User: What is the target, and where is the site? The binder is a 90-residue minibinder.

Target sequence: MNGMMQELDRKFMEVAINEAKKSKARGDYAFGAAVAYGAELLAMGGNRVRTKNDSTKHVELEVIQYAVGQRMERYLTGCTLYTTCEPCLMCLGAAHWAGIARVVYGISQDDLAEHGKTHSTSAFRYRPSPISSRELIRQCPDTIHITLQQLMRDECIAILG

Starting binder: REYDEDDSNALMAYLRAYAKAQVLARKGEDYSEKLAEELRRRLRKAAEAFLKEHGLDEEVYADDVSRLVDLYVVAFPYYLEEARRGKLRR

The predicted pose of the binder on its target:
């Protein structure tokens, strides 16, 4: 069972990676995500900040909203969020309010910050979260019940280019 | 017509429901490579039928189809286990 879940985690991360590639190809930031309940894929999508001209169209928020709407339920209790980049404070907050139990991510906010030092332009800005998901969870141990797991970091860094 | 996220998500949801129906029809069977090959074939045909019914271009959604079919074939043993426990959600 654990080995099968590790294979599923990789498959869901591959879905997120593919969505990130689609986002990059359309001129958006190369970020993608998926939401799953166990083996069940509930939502997938890519970043739309640039193509929708909306600074809050982060992929994690979009897939959470979609998954909730599809279930006609208020909460995603027991779900896992798969994302190519560690959620920013906005998106971790969305995961928390949605009741998401686990976040699997590729690159950290530190990785994003490092990438941004050499790849940010006026037209394509990389702005890491002011606080990482890891640190926010650590500061709220009695209230935020989300576990973090890093997976496929090198593959996710490669998408950023 | 061009790629649309809503149509992609609808395909995802359709294939999910199809995979669950296959599980319920087969909950007495053991998972095998032979079953996996059959499921892959059936899921691909179901995706093609969905795309045709909704007027969606197969070339535009080919990557989605390939990845979703592969995902649901991998997920099938988990669905079987959940169904045997009476916990498979619709």
């Amino acid at each position: 069972m654990n080995g099968m879940m590790q294979e599923l985690d990789r498959k869901f991360m591959e879905v997120a990676i593919n969505e990130a590639k689609k986002s990059k190809a359309r001129g958006d930031y190369a970020f993608g995500a998926a939401v799953a309940y166990g083996a069940e894929l509930l939502a997938m999508g890519g970043n739309r900040v640039r193509t929708k001209n909306d600074s809050t169209k982060h992929v994690e928020l979009e897939v959470i909203q979609y998954a909730v709407g599809q279930r006609m339920e208020r909460y995603l209790t027991g779900c896992t969020l798969y994302t190519t980049c560690e959620p920013c404070l906005m998106c971790l907050g969305a995961a928390h309010w949605a009741g998401i139990a686990r976040v699997v991510y590729g690159i950290s906010q530190d990785d994003l910050a490092e990438h941004g030092k050499t790849h940010s332009t006026s037209a394509f800005r990389y702005r890491p979260s002011p606080i990482s998901s890891r640190e926010l969870i650590r500061q709220c141990p009695d209230t935020i019940h989300i576990t973090l797991q890093q997976l496929m970091r090198d593959e996710c860094i490669a998408i950023l280019g | 017509r061009e790629y649309d996220e809503d149509d992609s998500n609808a395909l995802m949801a359709y294939l999910r429901a199809y995979a669950k129906a296959q599980v319920l029809a087969r909950k007495g069977e053991d998972y095998s490579e032979k079953l996996a090959e059959e499921l892959r074939r059936r899921l691909r045909k179901a995706a093609e039928a969905f795309l045709k019914e909704h007027g969606l271009d197969e070339e535009v959604y080919a990557d989605d189809v390939s990845r979703l079919v592969d995902l649901y074939v991998v997920a099938f043993p988990y669905y079987l286990e959940e169904a045997r426990r009476g916990k498979l959600r619709r």

Reply: The target is a nucleoside deaminase from Candidatus Jorgensenbacteria. The site spans a helical face from M4 to R26, the strand residues E40, L41 and M44, and nearby loops. All structures and binding effects here are predictions from modeling, not measurements.

User: What do E5N, in binder helix 1, and R89P, in its tail, do?

Reply: Predicted affinity holds about steady. N5 trades salt bridges to target R26 and R48 for a backbone hydrogen bond to G46, while P89 drops the bridge to target E73. New polar contacts nearby may compensate. The starting design remains the template.

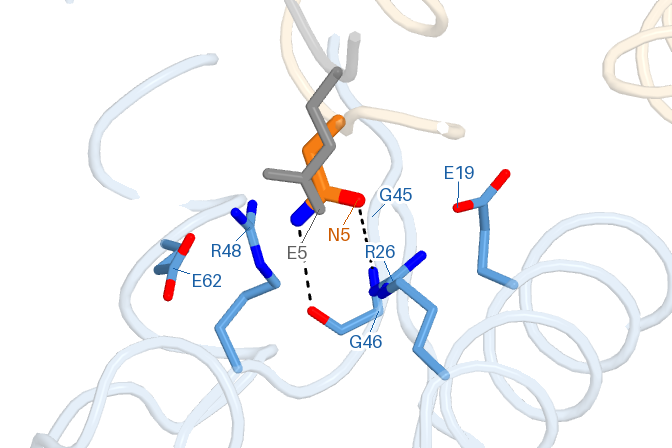
E5N near target R26, G46 and R48, with the old side chain gray, the new one orange and target residues blue. Each close-up shows one of several predicted models, with close polar atoms joined by dashes; the text goes by what most predictions agree on, which may be fewer bonds.

User: And R16E with L71Y, in helix 3?

Reply: Predicted affinity falls sharply, and both are dropped. R16 pairs with target E40, and L71 rests against target F12 and L41. Charge repulsion and crowding are plausible causes, but the candidate has no reliable modeled placement to check.

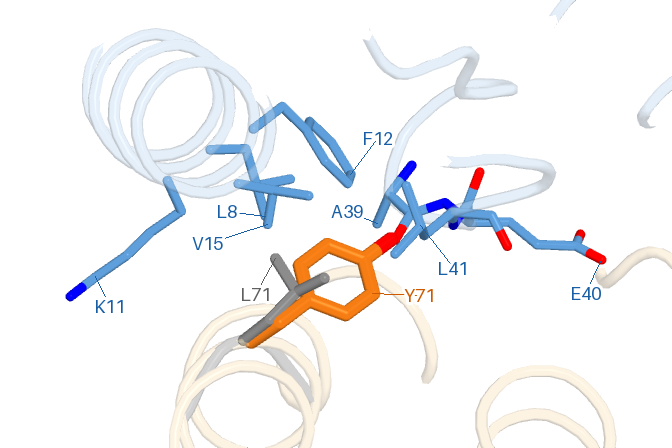
L71Y laid onto the earlier design's pose, near target F12, V15 and L41.

User: How about N9D, L68M and R89H?

Reply: They are predicted to diminish binding, so the template stays. D9 loses target Y66, M68 leaves target M44, and H89 only grazes its neighbors. Binder M12 also loses packing along the target strand, suggesting a looser fit.

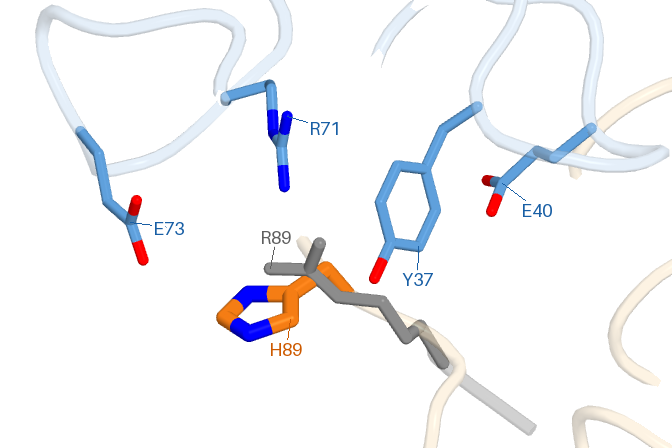
R89H near target Y37, E40, R71 and E73.

User: What about D7Q and N9L in helix 1?

Reply: Predicted affinity rises, making this the template. Position 7 has no stable target contact either way, and L9 lies against target Y66 as asparagine does. Leucine may suit that aromatic surface better, though neither change is isolated.

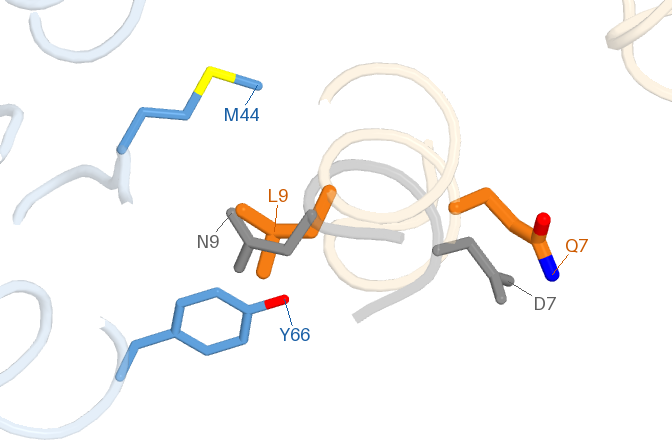
N9L and D7Q, with target M44 and Y66.

User: What does R67V do in helix 3?

Reply: It is predicted to boost binding and is kept. Arginine bridges to target E14 and touches N18; valine gives up the bridge but packs against both V15 and N18. Compact nonpolar contact seems worth more here than the ion pair.

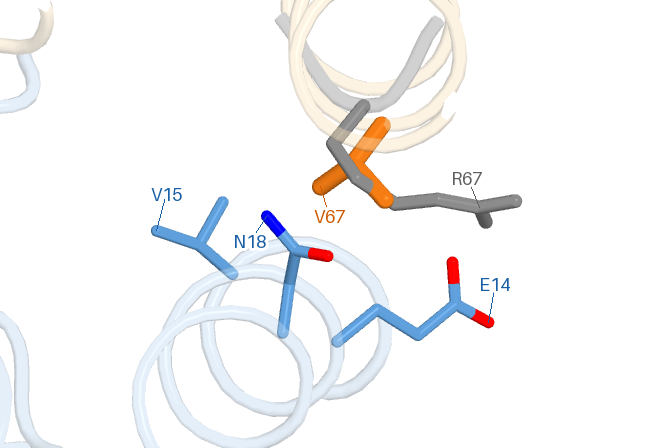
R67V beside target E14, V15 and N18.

User: And L68Y with Y78F, on the same helix?

Reply: Predicted affinity rises, and both join the template. Y68 takes over leucine's contact with target M44. F78 cannot make tyrosine's hydrogen bonds to the backbone of target M4 and M5, but nestles among M4, M5, L8 and A39. That greasy patch may prefer a plain ring, although either change could be responsible.

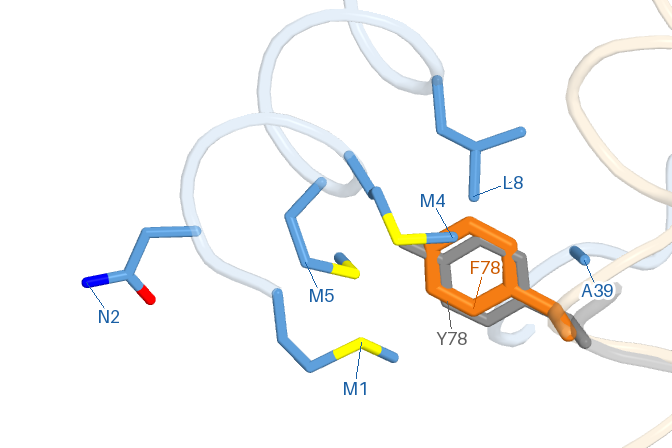
Y78F among target M1, M4, M5, L8 and A39.

User: What happens with D64T and Y79F, also in helix 3?

Reply: Predicted affinity falls, so neither is kept. T64 retains the hydrogen bond to target N18 but loses the salt bridge to K22. F79 still touches target A39 but has no hydroxyl to bond with its backbone. Either loss could matter.

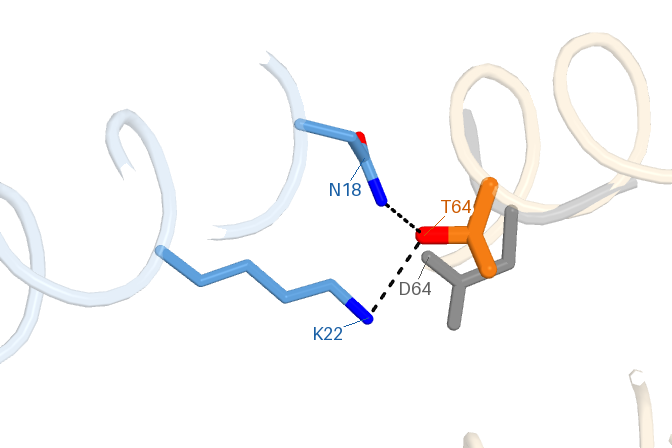
D64T beside target N18 and K22.

User: What of V67Y, L71E and V74R?

Reply: These are predicted to diminish binding greatly and are discarded. The binder shifts, and Y67 leaves target V15 for M44. E71 pairs with target K11 but loses F12, while R74 trades packing for a like charge near K11. This largely nonpolar stretch probably accommodates charges poorly.

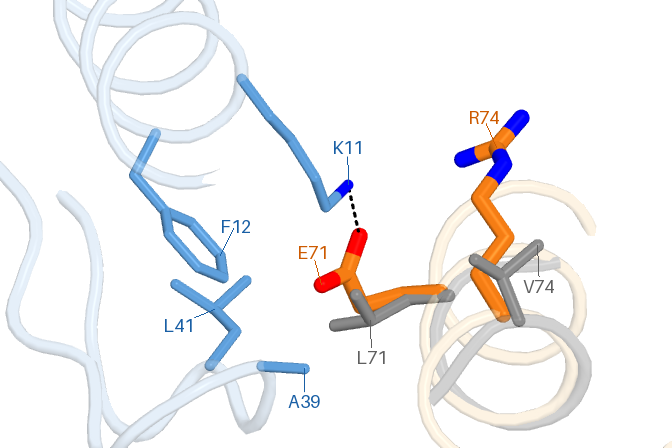
L71E and V74R near target K11, F12 and L41, with the old binder laid onto the new pose.

User: And R89P alone?

Reply: Predicted affinity is essentially unchanged, as is the template. Arginine has no lasting target contact here, and proline merely brushes target E40, so this tail position appears to contribute little.

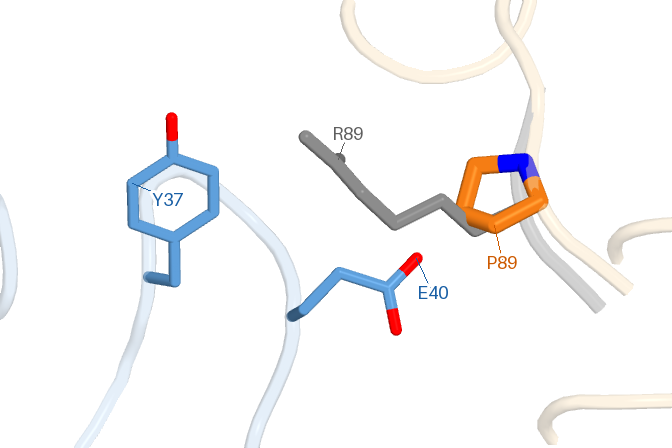
R89P near target Y37 and E40.

User: How do D6K, L35K and V74A fare, one in each helix?

Reply: The trio is predicted to boost binding and is carried forward. Positions 6 and 35 make no consistent target contact before or after. A74 keeps target L8 and K11 but releases E7. Elsewhere, binder R16 engages target E40 and L41, and binder Y31 reaches target M4. Alanine may allow closer seating, but the lysines could also contribute.

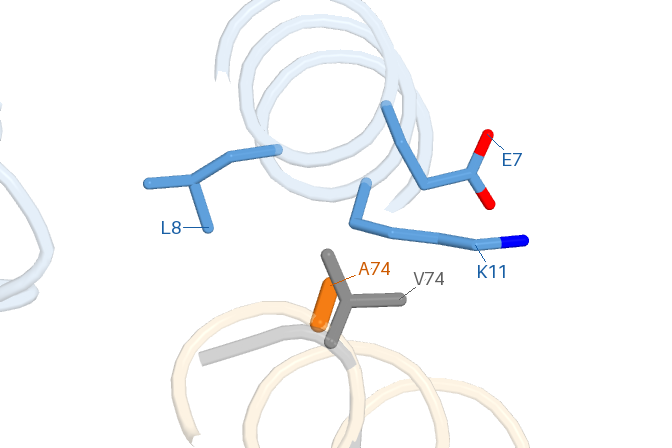
V74A against target E7, L8 and K11.

User: What about R16M and D64L?

Reply: Predicted affinity falls steeply, and the template stands. M16 touches target E40 without arginine's salt bridge or its hydrogen bond to the L41 backbone. L64 forfeits aspartate's bonds to target N18 and K22, polar partners that leucine cannot satisfy.

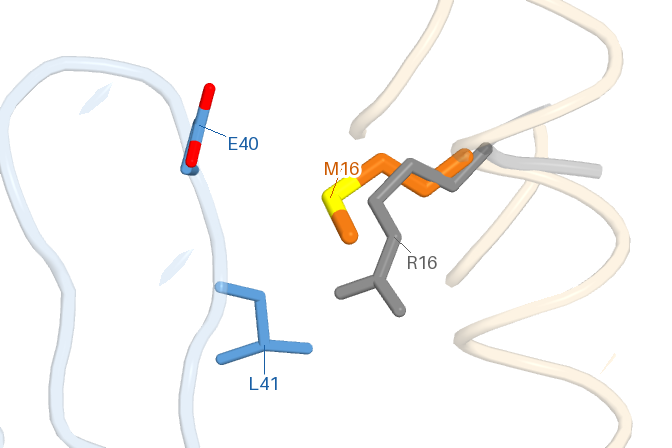
R16M beside target E40 and L41.

User: And V67T with Y68M?

Reply: They are predicted to diminish binding markedly, so both are set aside. T67 keeps target V15 but loses N18, and M68 still meets target M44. A hydroxyl and a flexible chain may pack less well, but these modest contact differences hardly explain so large a drop.

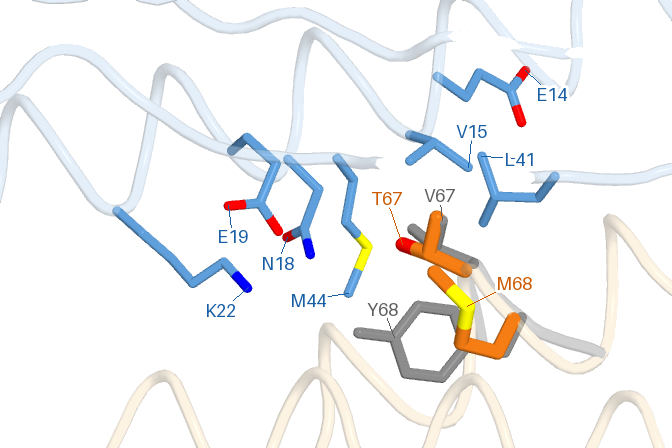
V67T and Y68M near target V15, N18 and M44.

User: What comes of R16A and Y68I?

Reply: Predicted affinity stays about level, and the template is retained. A16 loses arginine's bonds to target E40 and L41, while I68 preserves contact with target M44. Binder L9 and M12 gain packing, which may compensate. R16 therefore looks replaceable in some settings.

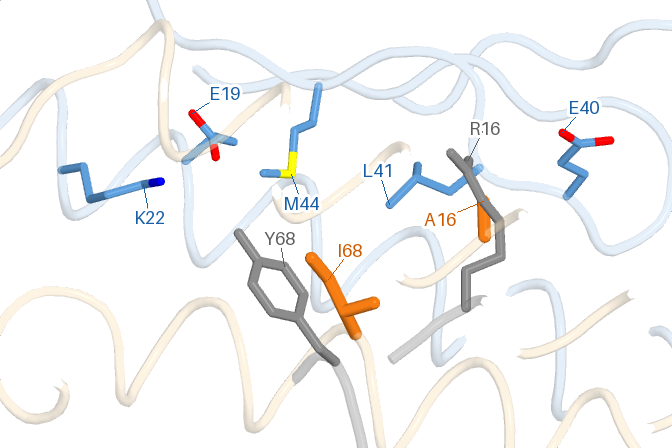
Y68I and R16A near target E40, L41 and M44.

User: What about Y3E, in the binder's N-terminal loop, with E5A and R16Y?

Reply: Predicted affinity falls, and none is adopted. The binder moves, with E3 pairing with target R48 instead of holding K22. A5 and Y16 lose the salt bridges to target R26, R48 and E40. Removing several anchors together may explain the shift.

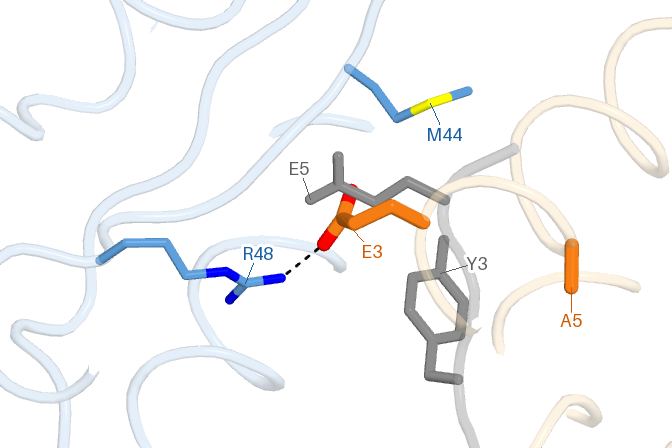
Y3E and E5A with target M44 and R48, the old binder laid onto the new pose.

User: And R1Q, Y3F and, in helix 1, V23E?

Reply: A large fall in affinity is predicted, leaving the template in place. The binder repositions, F3 loses target K22, and binder E5 loses its salt bridges. Positions 1 and 23 have no persistent target contact in either form, so the cause is unclear.

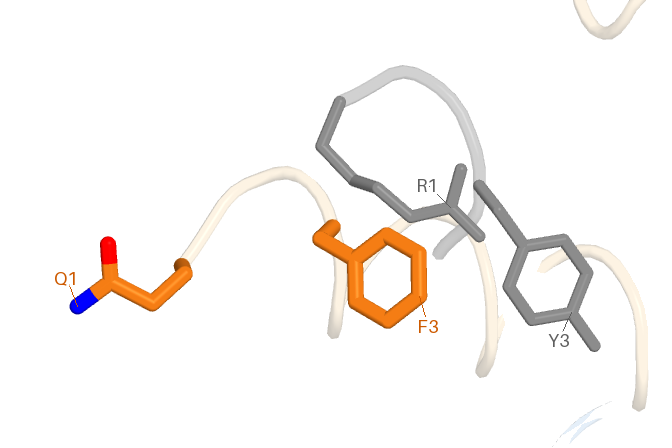
Y3F and R1Q, with the old binder laid onto the new pose and no target residue close enough to draw.

User: What does Y3F do with E59K, in helix 3?

Reply: Predicted affinity barely moves, so the template stays. F3 rests on target K22 without tyrosine's hydrogen bond, while binder S8 and Y68 bond to that lysine instead. Position 59 remains off the interface. Losing the hydroxyl alone thus seems unlikely to explain the previous candidate's drop.

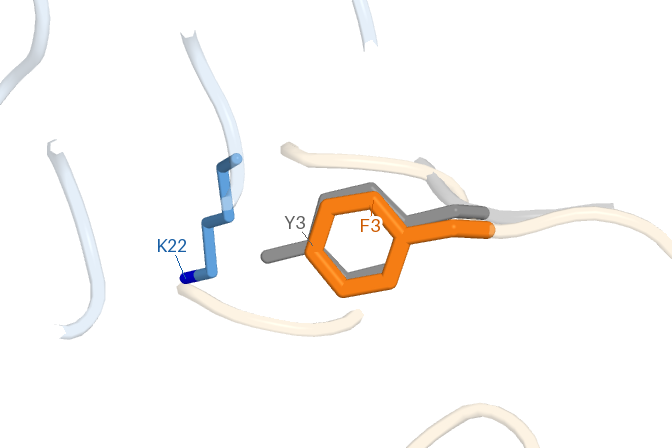
Y3F against target K22.

User: Which design is best overall, and what does this target want?

Reply: The best carries D6K, D7Q, N9L, L35K, R67V, L68Y, V74A and Y78F. It is predicted to bind far better than the start, with a confidently modeled interface.

Final binder: REYDEKQSLALMAYLRAYAKAQVLARKGEDYSEKKAEELRRRLRKAAEAFLKEHGLDEEVYADDVSVYVDLYVAAFPFYLEEARRGKLRR

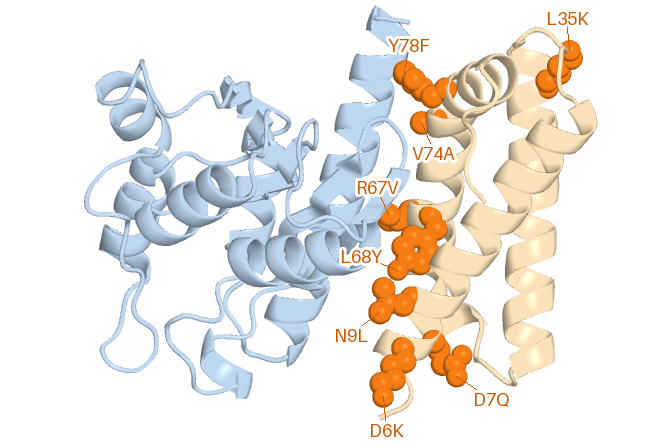
The final complex, with the target pale blue, the binder pale orange and side chains differing from the start as orange spheres.

The predictions favor a hydrophobic core along binder helix 3: compact V67 on target V15, L71 on F12 and L41, small A74 against L8 and K11, and F78 in the methionine-rich patch. Binder L9, M12 and Y68 cover the strand around target M44, and isoleucine also appears acceptable at 68.

Around that core, they favor an aromatic ring at binder position 3 and aspartate at 64, both facing target K22. Binder E5 complements target R26 and R48, and binder R16 and K20 complement target E40, though E5 and R16 are sometimes replaceable.

They argue against charges at binder positions 71 and 74, tyrosine at 67 or 71, threonine at 67, methionine at 68, an acid at 16 and removing the charge at 64. Each of these warnings comes from combined changes, so the individual blame is uncertain.